The starting design is a nanobody (VHH) set against a DUF2789 domain-containing protein. All structures and binding effects described here are computed rather than measured, and may be mistaken.

Target sequence, possibly a single domain: MHIENHSITSLFEQLGIGDSEEDINRFINRFAPIPSAVELHEAHCWNQSQAAFLKQAKEEDADWAEVVDQLNVMLRQA

Starting binder: EVQLLESGGGEVQPGGSLRLSCAASGFTISKSLMHWYRQAPGKQREWVSTIWKTGYTVYASSVKGRFTISRDNAKNTLYLQMSSLRAEDTAVYYCAKPIINFMGPDEELYWGQGTLVTVKP

Here is the predicted structure of the unmutated complex.
Amino acid sequence: MHIENHSITSLFEQLGIGDSEEDINRFINRFAPIPSAVELHEAHCWNQSQAAFLKQAKEEDADWAEVVDQLNVMLRQA
Amino acid sequence: EVQLLESGGGEVQPGGSLRLSCAASGFTISKSLMHWYRQAPGKQREWVSTIWKTGYTVYASSVKGRFTISRDNAKNTLYLQMSSLRAEDTAVYYCAKPIINFMGPDEELYWGQGTLVTVKP
């Protein structure tokens, strides 16, 4: 059974970045770490539409909020 | 080749409504995210709204609640329904599509030619 869940893979697909393990790792390696003083949606790796999505999803969509928090942790690793 | 053709602009009174269209060719609109941008005279081009492949929509704060982005996948056409128009909405409106799926602030876009919306004072 495949319950439609939001996952890190589906978040990357939603953002239009590429959703293979290789694509996700490449993105994280390229842009991590985000400075601790910078909010996730304020990071320089997003365009305006991606930033708006991340902010809206975190604030207004409980299903996406958990995955956005996961992305935040991944992008702050050193 | 990717082509985007906007239409539906015109003159409208404050508080009025317009629906803009963007006919897309050279790609399938449902397989790409799509943007609306606008450029007021003497200003930088600014992002207005995005619809994602999934149908999820986001809006700039200046238009949220007044504009609605949508698409008709059968007609390969993007729309922007504009309501409660104000003088500050006067601009050339462009639809746009990312060239590359993997972009942040350096996103490169295919642009349409634009359609002028004038909200008369």

Numbering is sequential along each chain, not by an antibody scheme. The binder's CDR2 lies against helical parts of the target, with Trp52, Tyr56 and Val58 around target Phe53. In the framework, Trp47 rests on target Gln48, Ser49 and Ala52, and Lys64 forms a salt bridge with target Glu60. CDR3 reaches the target's loops at Ile17 and from His44 to Asn47. Each step edits the template, the best design so far.

What does W52F+F102Y do to the starting design?

Prediction: It ranks better and becomes the template. The smaller Phe52 keeps target Gln14, Ser49 and Phe53 while releasing Leu15 and Gln50. Binder residue 102, now bearing a hydroxyl, moves from target Ile17 and Phe27 to Asn47. These contacts do not readily explain the gain, and neither edit can be credited alone.

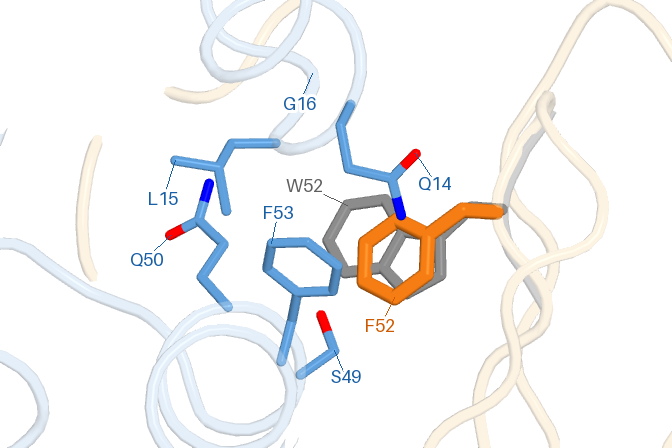
W52F beside target Gln14, Ser49 and Phe53, with the old side chain gray, the new one orange and target residues blue. In every panel, a dashed line is a polar contact in that particular model; only those that persist from model to model count as bonds in the text.

How does L33F+M103Q fare?

Prediction: The pair ranks better and is carried forward. Neither old residue had a steady target contact. Now Phe33 in CDR1 lies on target Leu15 and Gly16. Gln103 in CDR3 hydrogen-bonds to target Asn47, Ser49 and the Leu15 backbone, while its own backbone bonds to target Gly16 and Gln50. Recruiting two idle positions plausibly accounts for the improvement.

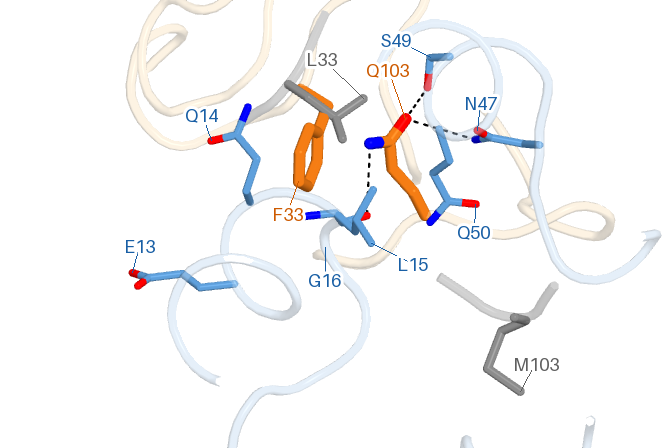
L33F+M103Q near target Leu15, Gly16, Asn47 and Ser49, with the old binder laid onto the new pose.

What follows from T54I+P105Q?

Prediction: A far worse ranking, so the template stays. Ile54 still touches target Gln14 but lacks the hydroxyl that bonded to it. Pro105 sat against target Cys45 and Trp46, whereas glutamine only grazes that loop. Binder Gln103 also loses hydrogen bonds, suggesting a disturbance that spreads along CDR3.

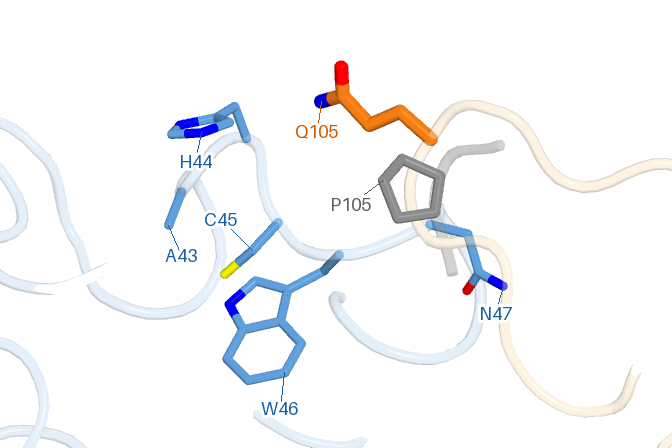
P105Q beside target His44, Cys45, Trp46 and Asn47.

Where does F52V+P105D rank?

Prediction: Far worse than the template. Val52 gives up target Ser49 and Phe53 and scarcely reaches Gln14, probably being too short to replace a ring. Asp105 retains none of proline's packing, and the backbone bond to target Gln56 shifts from binder Thr57 to Tyr59.

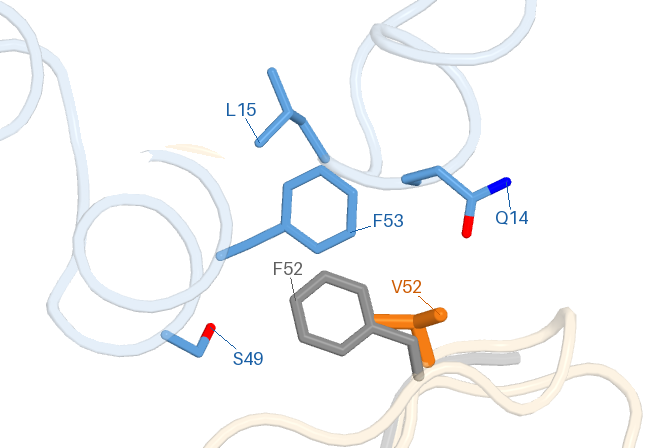
F52V among target Gln14, Leu15, Ser49 and Phe53.

What is the effect of F33Y+F52S?

Prediction: The design ranks worse. Tyr33 leaves target Leu15 and hydrogen-bonds to the backbone of target Glu13, Gln14 and Gly16. Ser52 bonds to target Gln14 but loses the ring's packing on Ser49 and Phe53. The added polar contacts apparently cannot repay the lost packing.

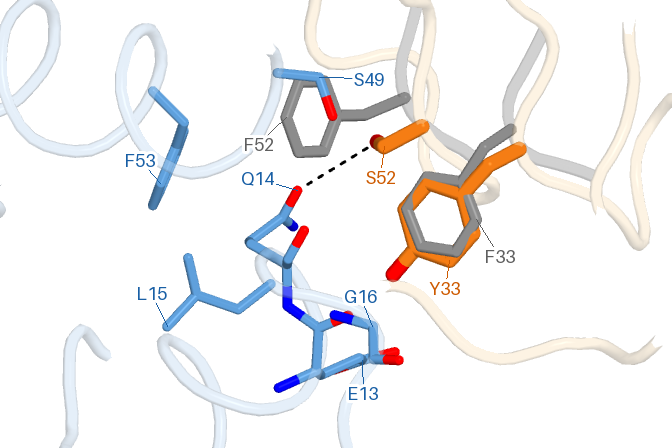
F33Y+F52S with target Glu13, Gln14, Gly16 and Phe53.

How does T57H+Q103L compare with the template?

Prediction: The two rank about the same, and the template is kept. His57 preserves the bond to target Gln56, which comes from the binder's backbone. Leu103 likewise keeps the backbone bonds to target Gly16 and Gln50, and packs against Leu15 and Gln50. Glutamine's side-chain hydrogen bonds vanish, so nonpolar packing may be able to stand in for them.

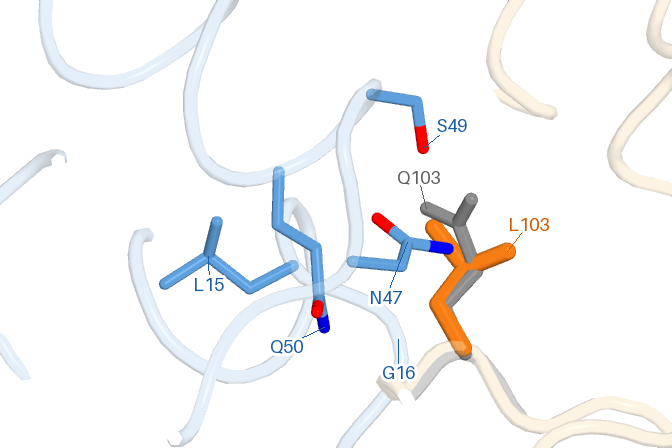
Q103L among target Leu15, Gly16, Asn47, Ser49 and Gln50.

What happens with Y102R+G104S?

Prediction: This design ranks better and takes over as the template. Tyr102 by now only brushes target Gly16, while Arg102 lies along target Ile17, bonds to its backbone and forms a salt bridge with target Asp23. Ser104, like the glycine, hardly meets target Asn47 and Gln50, though binder Gln103 gains packing on Asn47. Arginine's reach and charge offer the likelier explanation, but the edits are not separated.

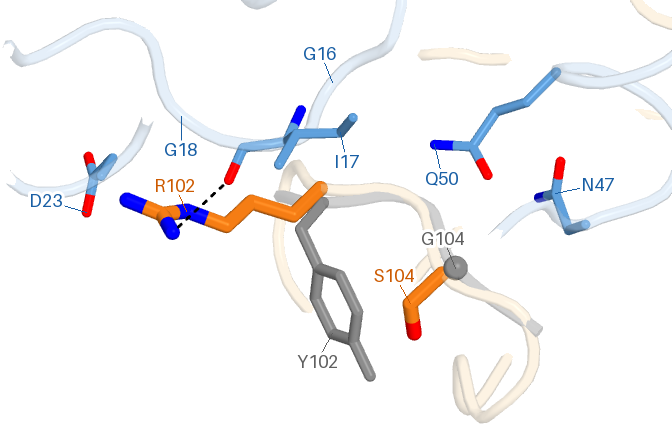
Y102R+G104S with target Ile17, Asp23, Asn47 and Gln50.

How does R102Q+P105L turn out?

Prediction: It ranks worse. The shorter, neutral Gln102 loses target Ile17 and Asp23. Leu105 covers target Cys45 and Trp46 as proline did, which points to the missing arginine as the more probable cause.

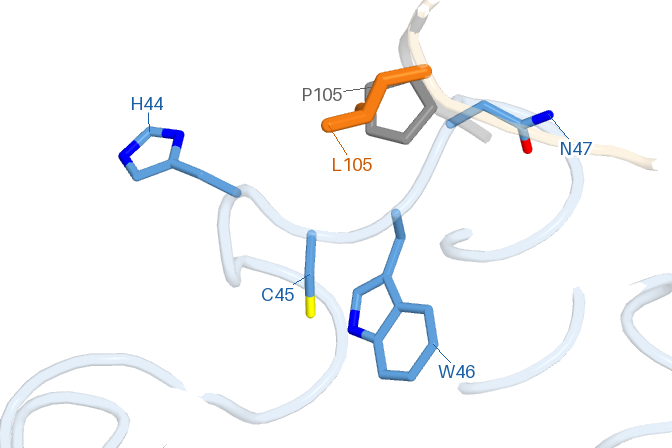
P105L beside target Cys45 and Trp46.

What comes of V58H+Q103Y?

Prediction: The result ranks far worse. In the template, Val58 fits against target Ser49, Ala52 and Phe53, and Gln103 sits between target Leu15 and Gln50. Bulkier rings might crowd both sites, but the variant cannot be placed reliably on the target, so no new contacts support that idea.

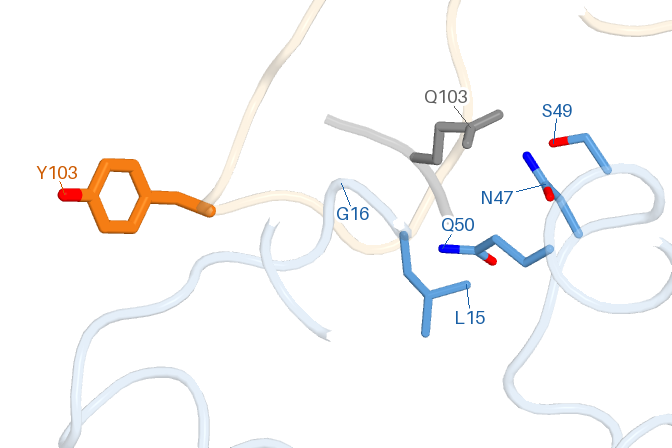
Q103Y near target Leu15, Asn47 and Gln50, with the variant laid onto the earlier design's pose.

Where does F52H+Y56R land?

Prediction: It ranks far worse. His52 bonds to the backbone of target Glu13 and Gln14 but leaves Ser49 and Phe53. Arg56 still meets target Phe53, as tyrosine did, while binder Thr54 loses its bond to target Gln14. More polar side chains seem a poor match for the nonpolar ring of target Phe53.

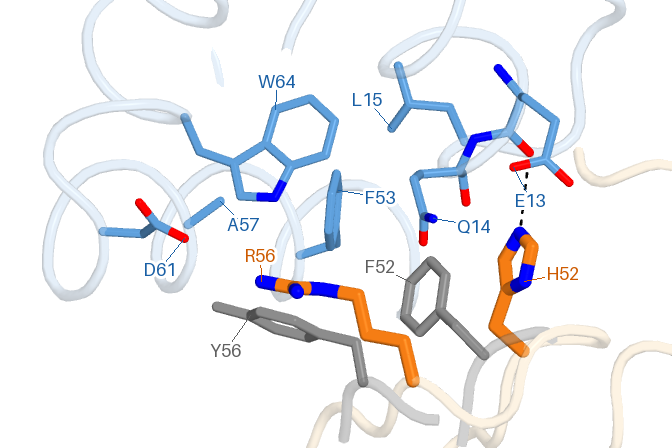
F52H+Y56R with target Glu13, Gln14, Phe53 and Asp61.

What does Y56E+P105S change?

Prediction: The ranking gets worse. Glu56 gives up tyrosine's contact with target Phe53 and brings a negative charge near target Asp61, where repulsion is likely. Ser105 merely skims the target loop on which proline rested. Either change could be responsible.

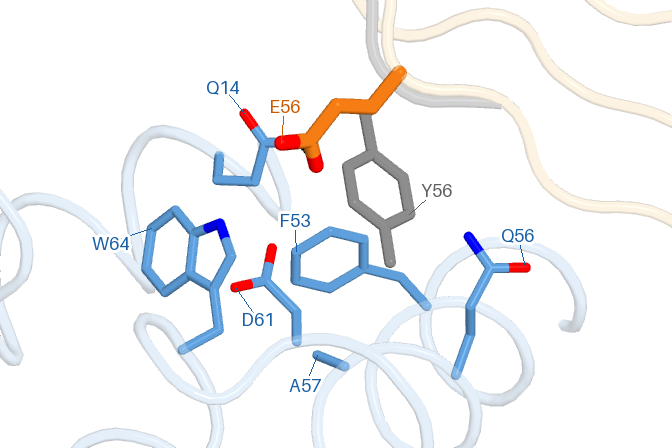
Y56E near target Phe53, Gln56 and Asp61.

How does the template respond to F52Y+T57A?

Prediction: The rank is essentially unchanged, and the edits are not adopted. Tyr52 keeps a ring on target Gln14 and Phe53 and adds hydrogen bonds to Ser49 and the Gln50 backbone. Ala57 loses the backbone bond to target Gln56, and binder Arg102 loses its salt bridge. Gains and losses may cancel.

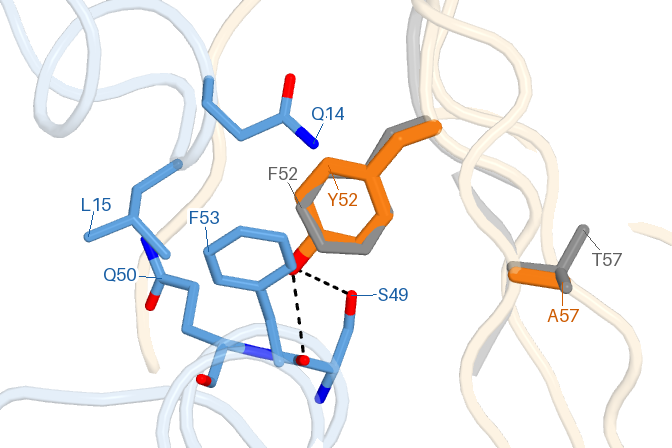
F52Y+T57A with target Gln14, Ser49, Gln50 and Phe53.

What results from Y56L+R102W?

Prediction: This pair ranks far worse. Leu56 stays on target Phe53. Trp102 lies against target Ile17 and Gly18 but makes neither arginine's hydrogen bond nor its salt bridge, and binder Phe33 slips off target Leu15. Bulk alone appears not to replace arginine, although losing the ring at binder position 56 may also matter.

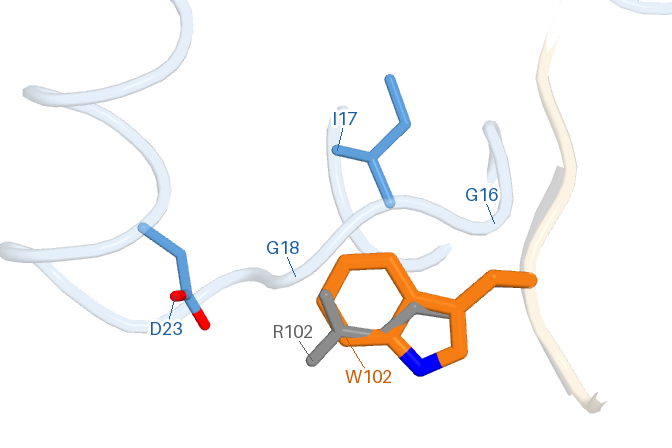
R102W beside target Ile17, Gly18 and Asp23.

How does F33A+R102H rank?

Prediction: Far worse. Ala33 is too small to reach target Leu15 and Gly16, and His102 only grazes Gly16 and Ile17, with no bridge to Asp23. Binder Gln103 also loses bonds to target Leu15, Gly16 and Asn47, so these three binder residues may support one another.

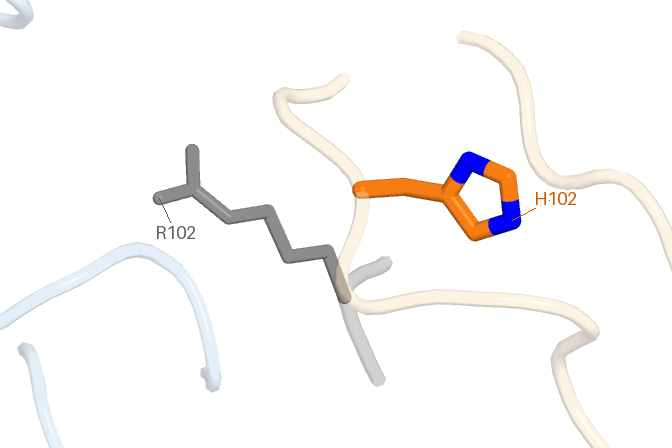
R102H, with the old binder laid onto the new pose and no target residue near enough to draw.

What is the outcome of Y59E+S104N?

Prediction: The variant ranks worse. Both positions are marginal before and after, with binder residue 59 near target Ala52 and 104 near target Asn47 and Gln50. The cost looks indirect: binder Arg102 loses its bonds to target Ile17 and Asp23, and Pro105 lifts off target Cys45.

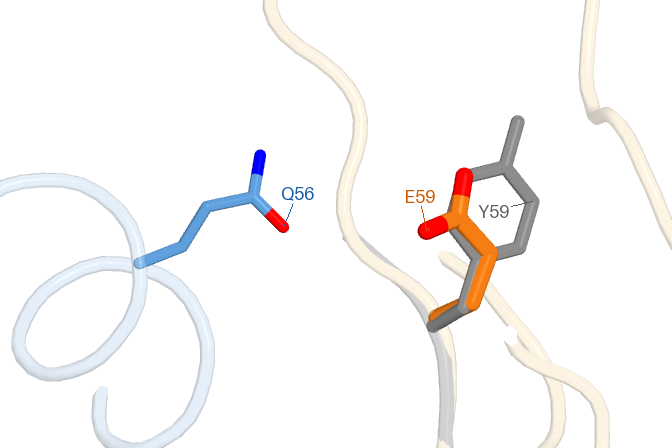
Y59E near target Gln56.

Where does S104T+E107M leave the design?

Prediction: In a worse rank than the template. Thr104 gains a backbone hydrogen bond to target Asn47, but nonpolar Met107 loses the bond glutamate made there. Binder Arg102 again loses its polar contacts. As with asparagine, a side chain larger than serine at 104 may shift CDR3, though neither step isolates this.

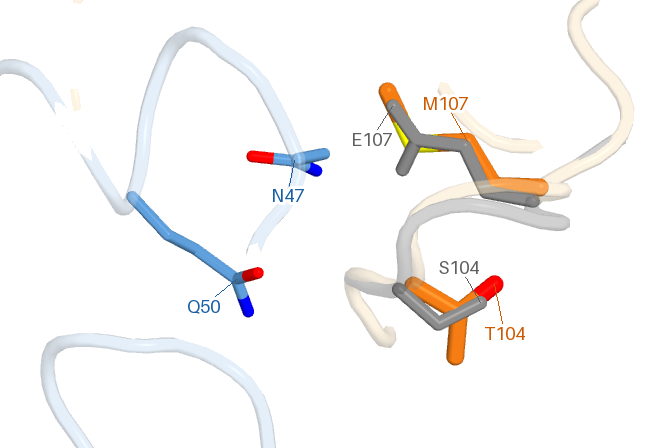
S104T+E107M beside target Asn47 and Gln50.

What does T50L+V58I bring?

Prediction: It ranks far worse. Binder Thr50 and Val58 both rest on target Ser49 in the template, and both replacements are larger. There may be little spare room against this helix, but the variant has no dependable placement from which to confirm that.

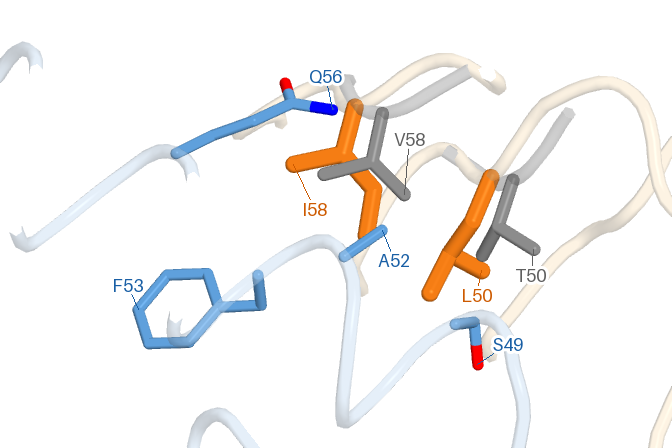
T50L+V58I with target Ser49, Ala52, Phe53 and Gln56.

How does H35S+R102S perform?

Prediction: The design ranks worse. His35 in CDR1 has only a faint contact with target Ser49, and serine has no steady one. Ser102 falls short of target Ile17 and Asp23, which is probably the greater loss.

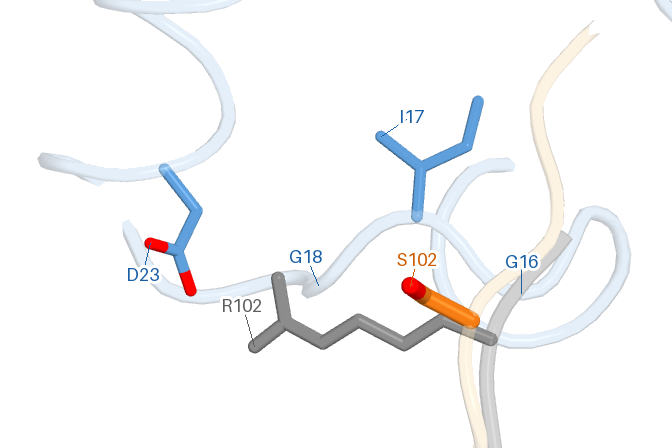
R102S near target Gly16, Ile17 and Asp23.

The best design overall is the template formed at the Y102R+G104S step. Relative to the start it carries L33F+W52F+F102R+M103Q+G104S, ranks far better and has a confidently predicted interface.

Final binder: EVQLLESGGGEVQPGGSLRLSCAASGFTISKSFMHWYRQAPGKQREWVSTIFKTGYTVYASSVKGRFTISRDNAKNTLYLQMSSLRAEDTAVYYCAKPIINRQSPDEELYWGQGTLVTVKP

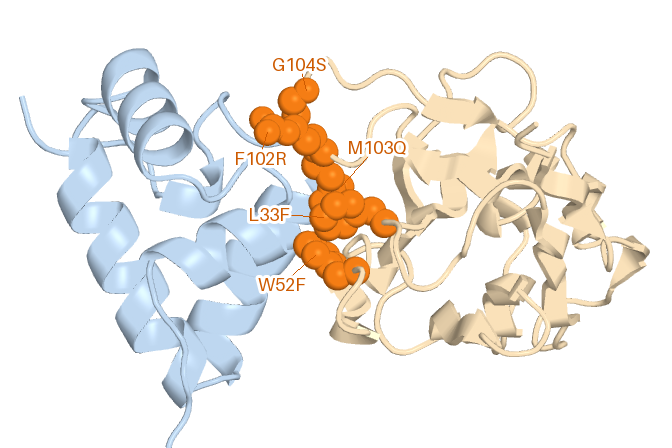
The whole final complex, with the target pale blue, the binder pale orange and side chains that differ from the start as orange spheres.

Because the edits come in pairs, preferences at single positions are inferences. Against the target's helices, the predictions favor a six-membered aromatic ring at binder position 52, Phe or possibly Tyr, joined on target Phe53 by Tyr56 and a compact Val58. Binder Trp47 and Thr50 cover target Ser49, while Thr54, the Thr57 backbone and Lys64 supply polar links to target Gln14, Gln56 and Glu60.

Along the target's loops, they favor binder Phe33 on target Leu15 and Gly16, and a long, positive Arg102 running past target Ile17 to Asp23. Binder Gln103 ties the two loop regions together, though leucine with the same backbone bonds seems tolerated. A small residue at 104, Pro105 on target Cys45 and Trp46, and Glu107 bonded to target Asn47 complete the CDR3 contribution.

The predictions disfavor designs that enlarge binder positions 50 and 58, put a small residue or histidine at 52, strip the ring from 33, place a negative charge at 56 near target Asp61, put a polar residue at 105 or replace Arg102. On this surface, new hydrogen bonds are not expected to make up for lost aromatic packing.